Client: Which surface of the target, an ABM domain-containing protein from Roseobacteraceae, does this nanobody cover?

Target sequence: MKDIVAKTEPITIVVQFQTKPGQQDHAKEVVNRILRDVLAEEGNVNVQMFQDPDDPTKFLFIETFVSKAAETAHTQTPHMQRFYQEIAEPLDGESTLAYWRPYGLFEGAGARTVDFDLPN

Starting nanobody: EVQLVESGGGLVQAGGSLRLSCAASGFTVGFNEITWYRQAPGKEREWVAAIGYLRVLNYADSVKGRFTISRDNSKNTVYLQMNSLKPEDTAVYYCNVEMVDEGGELVDYWGQGTQVTVSS

Co-folded model of the target and the binder:
């Protein structure tokens, strides 16, 4: 991986992957099994998960960590190691990962919410 | 103990090919990002290519299209296939893994390197 971010500063990863046709629900189940553990990691700041509205096999995850050390520790957790084993079957082809420096994260002041339930 | 051992270097004529191996022990290559670097005499170590989790692949512009990184999980080994070699590819090639120790600090592990010499 390129050394493009100072190792002690917050870091955001942008991950794009695609599943085999018809495997998108399987991939969601694999993700759901680890989401609570990921959110509980000491260094996790935020997780945002997206699915392409026209192609249900395409996914985009945006994850922010307090540091590069936190992002690396995340990949070494037992729950992520299990995730890498389980996601291999539904995954189609190569994924992309890019590193970004977060420069802001803000919530709107409106009265509306969009709620997502954490899976069991 | 985490260890990396490079092999496969040698002397080759310009336009030729070599395949480097990075044999790992003490961790699983399929669940970590493994990076190749190279260092020519009198120059700083240069990032070359990386293979990460979720089948993420990255290449330096100077080698894109000529080099291919891959791994064989059954042998816990990462490969760098180098085609269309040029004299400027002459260097000691190192593989690297970055991990977090029990104290939460980033630690780089390096192999001892393998010499690649490309004659004109």
């Amino acid at each position: 991986m390129k050394d493009i971010v100072a190792k002690t500063e917050p870091i955001t990863i942008v991950v794009q992957f695609q599943t085999k046709p018809g495997q998108q629900d399987h991939a969601k189940e694999v993700v759901n099994r680890i989401l609570r553990d990921v959110l509980a990691e000491e260094g996790n700041v935020n997780v945002q998960m997206f699915q392409d509205p026209d192609d249900p096999t395409k996914f985009l995850f945006i994850e922010t960590f307090v540091s590069k050390a936190a992002e690396t520790a995340h990949t070494q957790t037992p729950h992520m190691q299990r995730f890498y084993q389980e996601i291999a079957e539904p995954l189609d082809g190569e994924s992309t990962l890019a590193y970004w420096r977060p420069y802001g994260l803000f919530e709107g002041a409106g009265a509306r919410t969009v709620d997502f339930d954490l899976p069991n | 103990e985490v260890q990396l051992v490079e092999s496969g270097g040698g002397l080759v004529q310009a336009g030729g090919s070599l395949r480097l191996s990075c044999a790992a022990s003490g961790f699983t290559v399929g669940f970590n990002e493994i990076t190749w670097y190279r260092q020519a005499p009198g120059k700083e170590r240069e990032w070359v290519a990386a293979i990460g989790y979720l089948r993420v692949l990255n290449y330096a512009d100077s080698v894109k299209g000529r080099f291919t990184i891959s791994r064989d999980n059954s042998k816990n080994t990462v490969y760098l296939q180098m085609n269309s070699l040029k004299p400027e590819d002459t260097a000691v090639y190192y593989c690297n893994v970055e991990m977090v120790d029990e104290g939460g600090e980033l630690v780089d592990y390096w192999g001892q390197g393998t010499q690649v010499t490309v004659s004109s």

Consultant: Mainly the target's helical stretch from Lys68 to Ala88 and the following loop and strand, through Leu97. Numbering is sequential along each chain, with no antibody scheme. Every structure and binding effect here is computed, not measured in a laboratory. Each mutant is compared with its parent sequence, the best design so far.

Client: Binder Arg55, in CDR2, hydrogen-bonds to the backbone of target Ala88, Leu91 and Gly93, and rests on Leu91. Tell me whether R55L gains or loses affinity.

Consultant: Neither; predicted affinity is about unchanged, so the parent stays. Leucine gives up those bonds but keeps a backbone pairing with target Ser95 and meets Glu94, which may compensate.

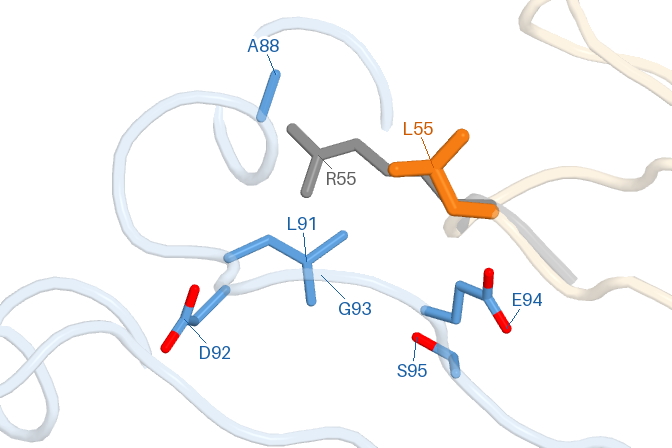
R55L beside target Leu91, Glu94 and Ser95, with the old side chain gray, the new one orange and target residues blue. Only one of the repeated predictions is pictured each time, with dashes for its possible hydrogen bonds; some don't hold up in repeat predictions, and the text doesn't count them.

Client: R55K/L106N also replaces CDR3's Leu106, which lies against target Lys7, Lys68, Ala69 and Thr72. Does it bind less well than the parent sequence?

Consultant: Yes, far less well in the prediction. No reliable pose emerges, and neither swap can be blamed alone.

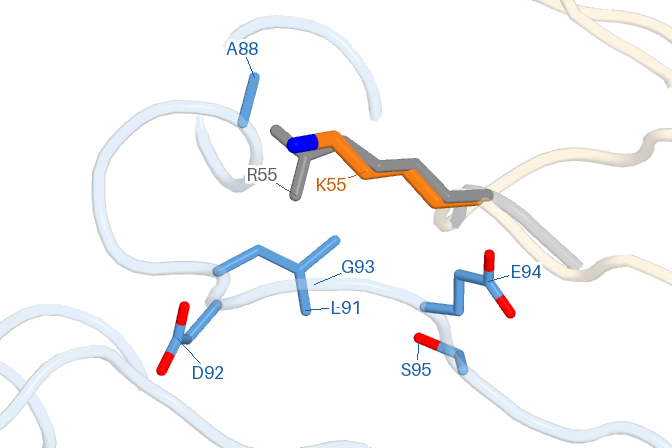
R55K near target Ala88, Leu91 and Gly93.

Client: CDR1's Phe31 touches target Gln81, Tyr84 and Gln85. Does F31Y/L106Y hurt binding?

Consultant: Yes, it hurts predicted binding. The binder's placement is too uncertain for contacts to explain why.

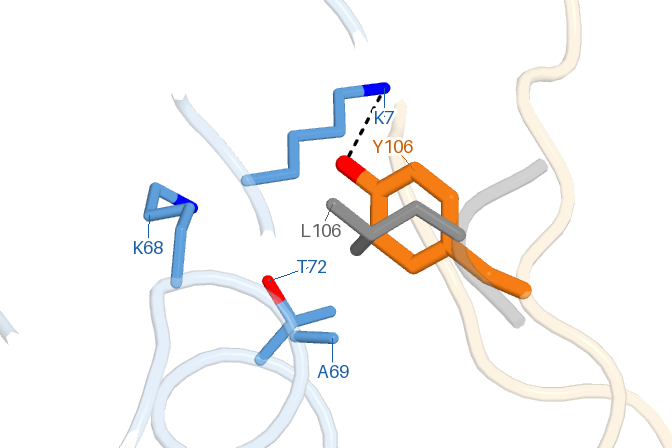
L106Y with target Lys7, Lys68, Ala69 and Thr72.

Client: CDR2's Leu54 leans on target Tyr84 and bonds through its backbone to Ser95. Tell me whether L54F/L106E leaves binding better or worse.

Consultant: Far worse, as modelled, with no dependable pose. Extra bulk at 54 or a charge at 106 could be responsible.

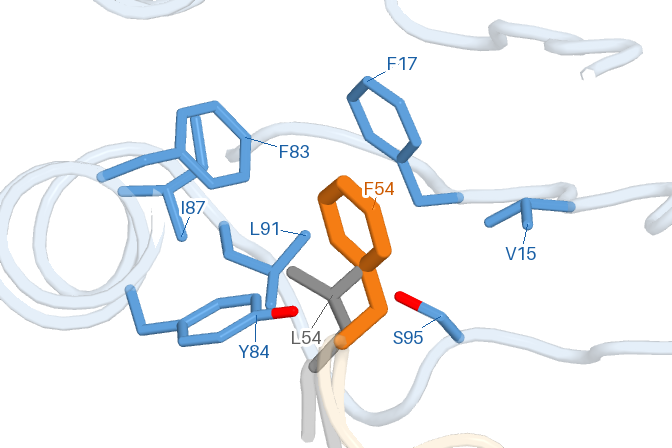
L54F among target Phe17, Phe83, Tyr84, Ile87 and Leu91.

Client: R55G removes the side chain that reaches the target loop. Does this mutant gain or lose affinity?

Consultant: It loses predicted affinity, and its pose is uncertain. Since leucine is tolerated, glycine's flexibility or lack of packing seems a likelier cause than the missing arginine bonds.

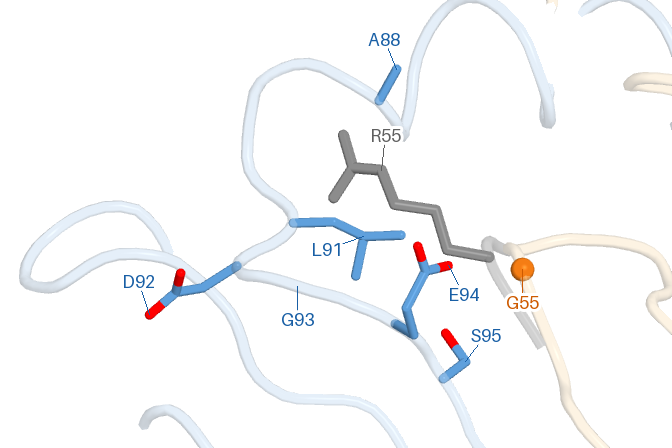
R55G beside target Ala88 and Leu91 through Ser95.

Client: CDR2's Tyr53 hydrogen-bonds to target Glu71 and touches Thr75, Tyr84 and Leu97. Does Y53P bind less well than the parent sequence?

Consultant: No, it is predicted to bind better, and it becomes the parent. Proline keeps only the contact with target Tyr84, so contacts don't explain the gain. Its ring restricts the backbone and may hold CDR2 in a suitable shape.

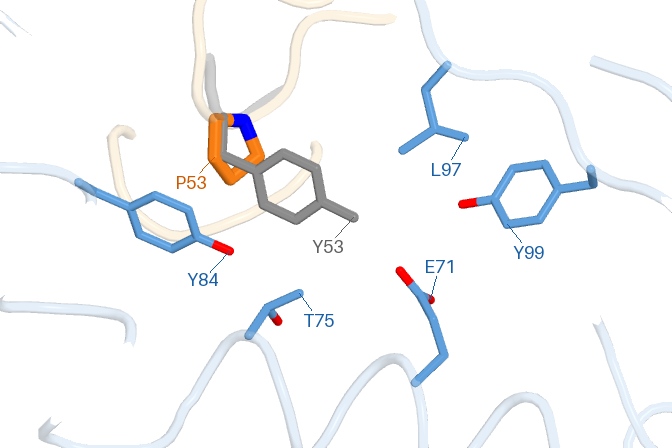
Y53P with target Glu71, Thr75, Tyr84 and Leu97.

Client: Does F31Y alone, changing the ring against target Gln81, Tyr84 and Gln85, hurt binding?

Consultant: No, computed binding is essentially unchanged, and the swap isn't kept. Tyrosine retains those contacts and adds a hydrogen bond to target Gln85, perhaps merely replacing one to water. This points to L106Y in the earlier pair, though the parent differs.

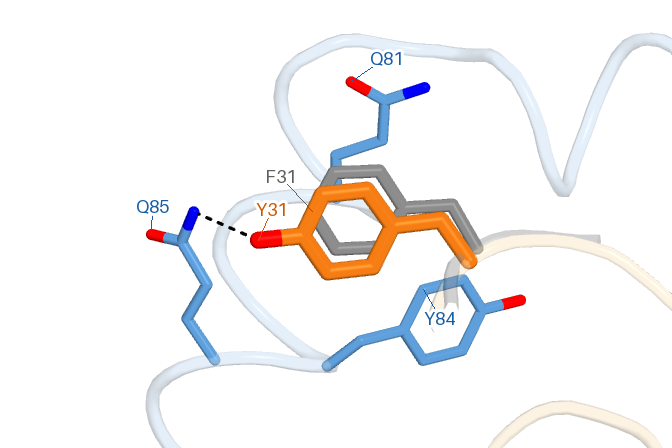
F31Y against target Gln81, Tyr84 and Gln85.

Client: CDR1's Gly30 has no lasting contact, and CDR2's Leu57 touches target Glu94. Tell me whether G30F/L57I leaves binding better or worse.

Consultant: Better, by prediction, and both swaps carry forward. Binder Phe30 lies against target Tyr84 and Gln85, while the isoleucine still meets Glu94. The new aromatic packing is a plausible cause, but neither swap is isolated.

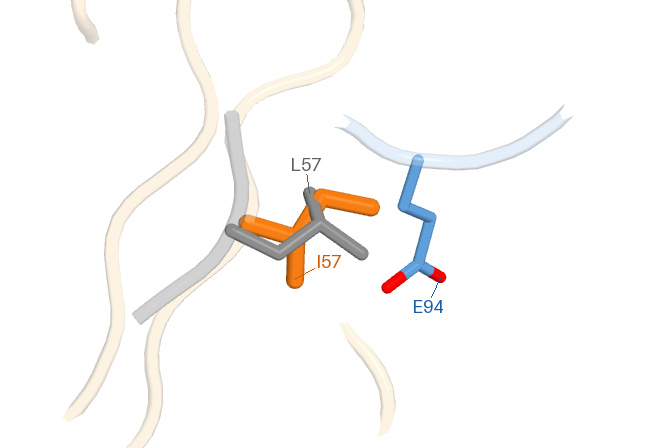
L57I next to target Glu94.

Client: F31D/L54Q replaces the ring on target Gln81, Tyr84 and Gln85, and the leucine now on Phe83 and Tyr84. Does it gain or lose affinity?

Consultant: It loses affinity in the model. Binder Asp31 reaches only target Gln81, while binder Gln54 keeps target Phe83 and Ser95. Both let go of target Tyr84, suggesting that polar side chains suit this aromatic patch poorly.

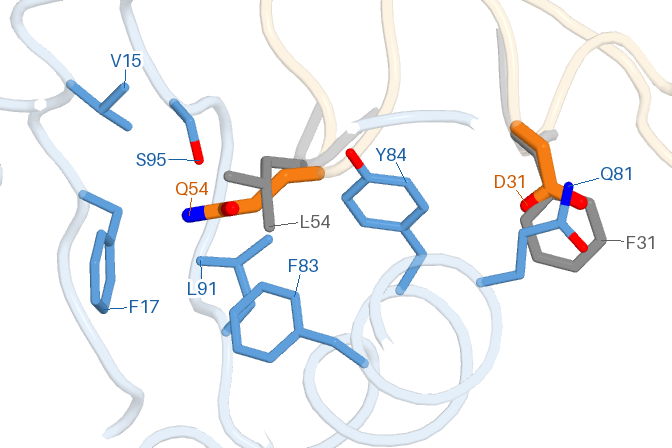
F31D/L54Q around target Gln81, Phe83, Tyr84 and Ser95.

Client: CDR3's Val100 sits on target Ala69, Thr72 and Ala73, its backbone bonded to Gln76. Does R55L/V100Y bind less well than the parent sequence?

Consultant: Yes, the predicted loss is large. Binder Leu55 again trades the arginine's loop bonds for target Glu94. The tyrosine bonds to target Ala69's backbone but loses Thr72, and binder Leu106 slips off target Lys7 and Lys68. With R55L neutral on an earlier parent, I suspect tyrosine is too bulky here.

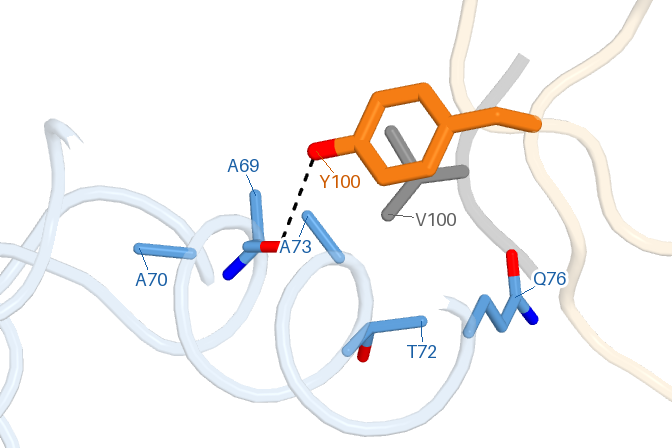
V100Y along target Ala69, Thr72, Ala73 and Gln76.

Client: CDR1's Glu33 only grazes target Tyr99, while binder Arg55 holds the target loop. Does E33G/R55Y hurt binding?

Consultant: Yes, predicted binding suffers badly. Binder Gly33 has no stable contact, and the tyrosine keeps target Leu91 and Ser95 without the arginine's side-chain bonds. Leucine does without those too, so the ring's bulk or a loosened CDR1 may matter.

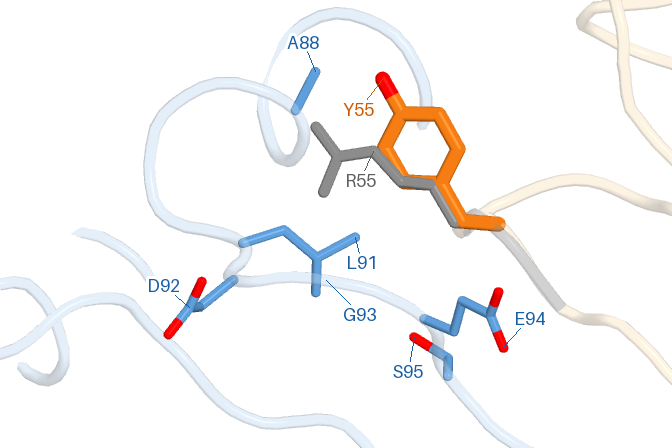
R55Y near target Ala88, Leu91, Gly93 and Ser95.

Client: CDR1's Thr35 now has no steady partner, and CDR2's Val56 lies along target Ser95, Thr96 and Leu97. Is binding better or worse with T35M/V56N?

Consultant: Neither; modelled binding looks about equal, and the parent stays. Binder Met35 finds no partner either. The asparagine touches target Thr96 and Leu97 and bonds through its backbone to Ser95, so this position seems to tolerate polarity.

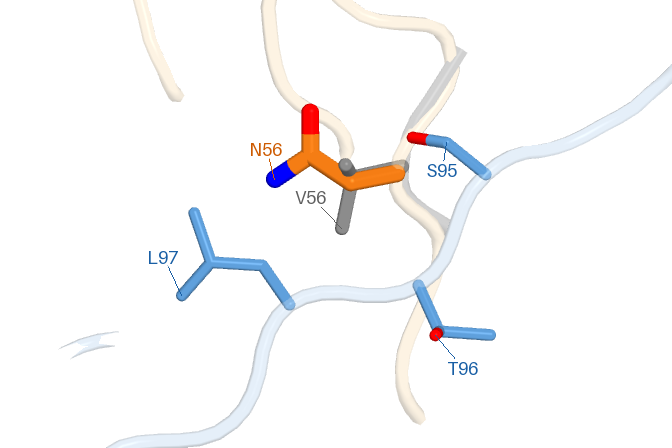
V56N along target Ser95, Thr96 and Leu97.

Client: CDR2's Gly52 makes no consistent contact, and binder Leu54 touches target Phe83 and Tyr84. Tell me whether G52L/L54M gains or loses affinity.

Consultant: It gains predicted affinity and becomes the parent sequence. Binder Met54 keeps those contacts and also reaches target Phe17, Ile87 and Leu91, while binder Leu52 just brushes target Leu97. The long, flexible methionine probably fills a hydrophobic pocket, although G52L may contribute.

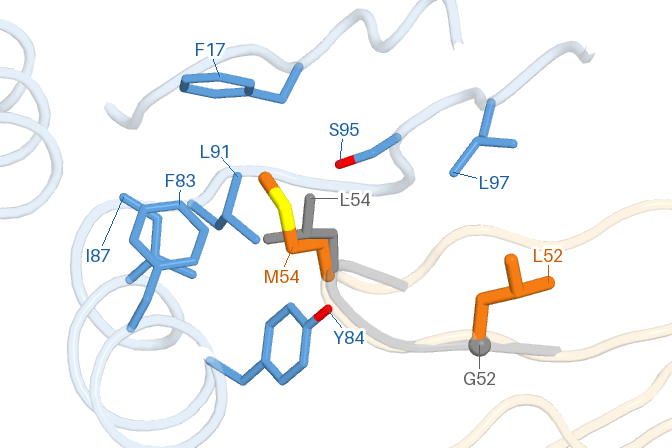
G52L/L54M with target Phe17, Phe83, Tyr84, Ile87, Leu91 and Leu97.

Client: Binder Glu33 still skims target Tyr99, and binder Leu106 covers target Lys68, Ala69 and Thr72. Does E33S/L106D hurt binding?

Consultant: Yes, it is expected to. Serine has no lasting contact, and aspartate retains only target Ala69. Lost nonpolar packing is a likely cost, with no salt bridge to the nearby lysine to offset it, but E33S may share the blame.

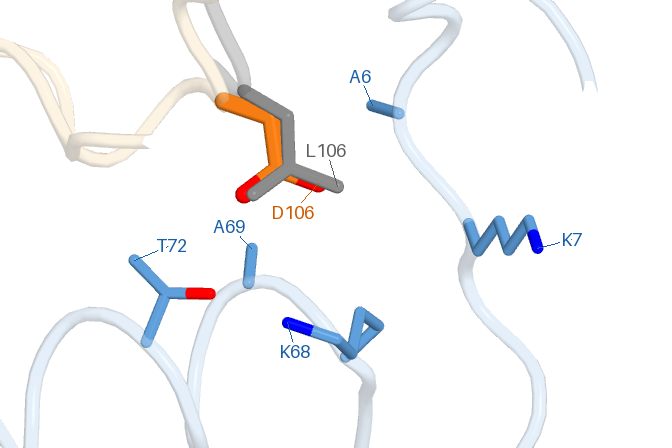
L106D near target Lys7, Lys68, Ala69 and Thr72.

Client: CDR3's Met99 lightly brushes target Thr72 and Gln76. Does M99L leave binding better or worse?

Consultant: Neither; it is predicted to be about equal, so methionine stays. Leucine is just as peripheral, which may be why. Elsewhere, binder Glu33 bonds to target Tyr99 and binder Leu52 settles on target Leu97, without evident benefit.

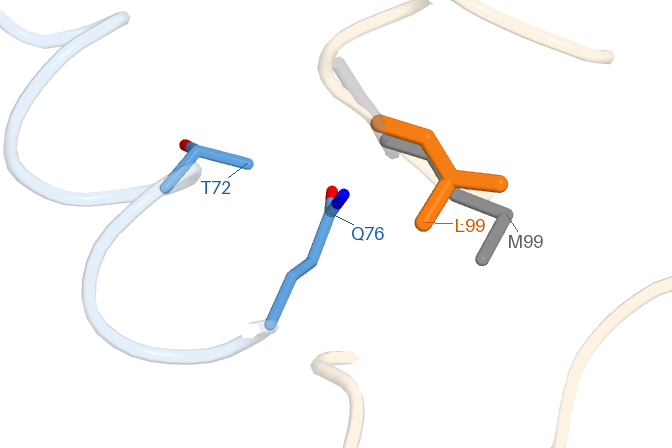
M99L beside target Thr72 and Gln76.

Client: In this parent, binder Phe31 still meets target Gln81, Tyr84 and Gln85. Does F31Y gain or lose affinity here?

Consultant: Neither; computed affinity hardly moves, and the parent stands. The hydrogen bond to target Gln85 reappears, but the shared ring seems to do the work.

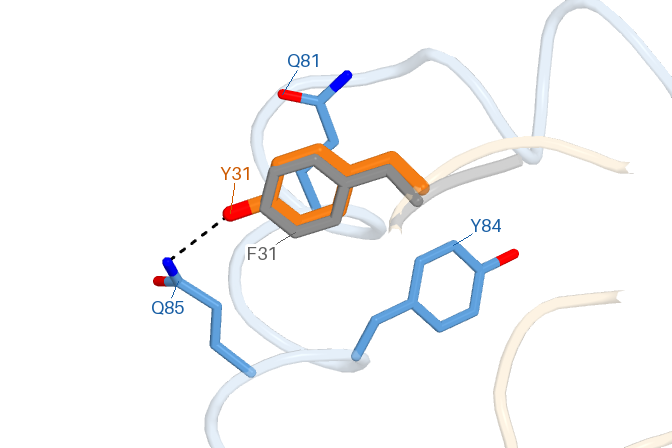
F31Y with target Gln81, Tyr84 and Gln85.

Client: F31Y/N32H also changes CDR1's Asn32, which lacks a steady contact. Does it bind less well than the parent sequence?

Consultant: No, about as well by prediction, and it isn't adopted. Histidine touches target Gln76 and tyrosine bonds to Gln85, polar additions that may barely repay the cost of shedding water.

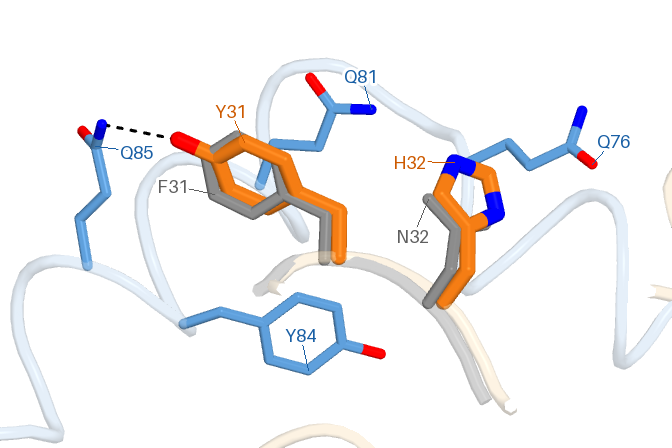
F31Y/N32H near target Gln76, Gln81, Tyr84 and Gln85.

Client: Does F31Y/V56I, which also enlarges the valine on target Ser95, Thr96 and Leu97, hurt binding?

Consultant: No, predicted binding is essentially unchanged, and the parent remains. Isoleucine keeps valine's contacts, as suits a conservative swap. Binder Tyr31 loses target Gln85 and binder Met54 loses target Ile87, apparently at little cost.

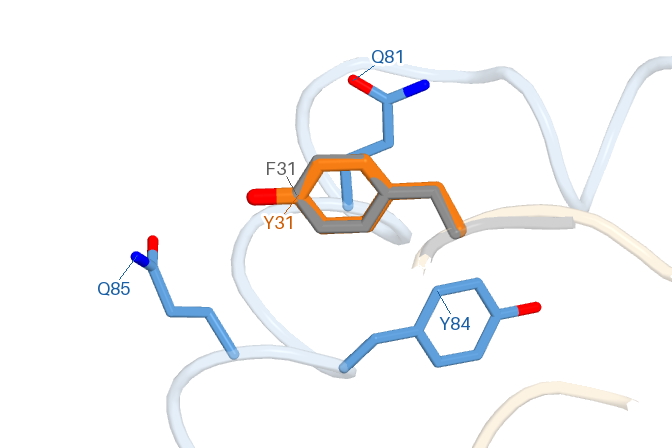
F31Y beside target Gln81, Tyr84 and Gln85.

Client: Which design is best overall?

Consultant: The one carrying G30F/G52L/Y53P/L54M/L57I. It is predicted to bind far better than the start, with a confidently modelled interface.

Its sequence: EVQLVESGGGLVQAGGSLRLSCAASGFTVFFNEITWYRQAPGKEREWVAAILPMRVINYADSVKGRFTISRDNSKNTVYLQMNSLKPEDTAVYYCNVEMVDEGGELVDYWGQGTQVTVSS

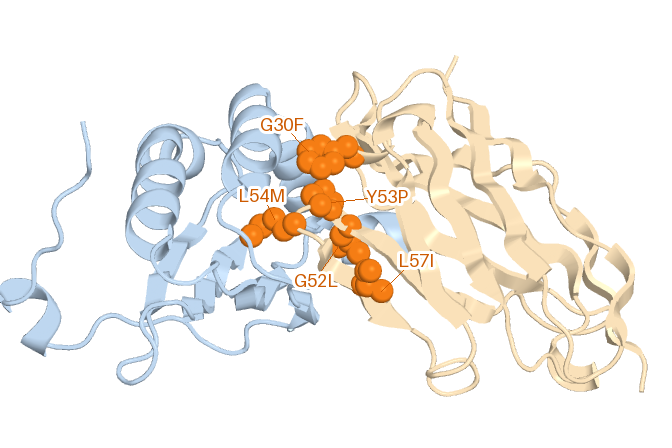
The whole final complex, target pale blue and binder pale orange, with side chains that differ from the start as orange spheres.

Client: What does this target want from a binder?

Consultant: The predictions favor nonpolar cover around target Tyr84: aromatic rings at binder 30 and 31, proline at 53, and methionine at 54 reaching toward target Phe17, Phe83, Ile87 and Leu91. Of the retained swaps, only Y53P is assessed alone.

Along the target's loop and strand, they favor backbone bonds from binder 54 and 55 to target Ser95, arginine at 55 (leucine is tolerated in the starting design), a modest side chain at 56 and an aliphatic one at 57. In CDR3, the favored design keeps compact Val100 and nonpolar Leu106 on the helix, plus a salt bridge from binder Glu98 to target Lys68.

They disfavor glycine at binder 55 and, judging only from paired swaps, lysine or tyrosine there, aspartate at 31, glutamine or phenylalanine at 54, tyrosine at 100, and replacing Glu33 or Leu106. Extra polar contacts from CDR1 bring no clear predicted gain, whereas well-fitted hydrophobic packing appears to help.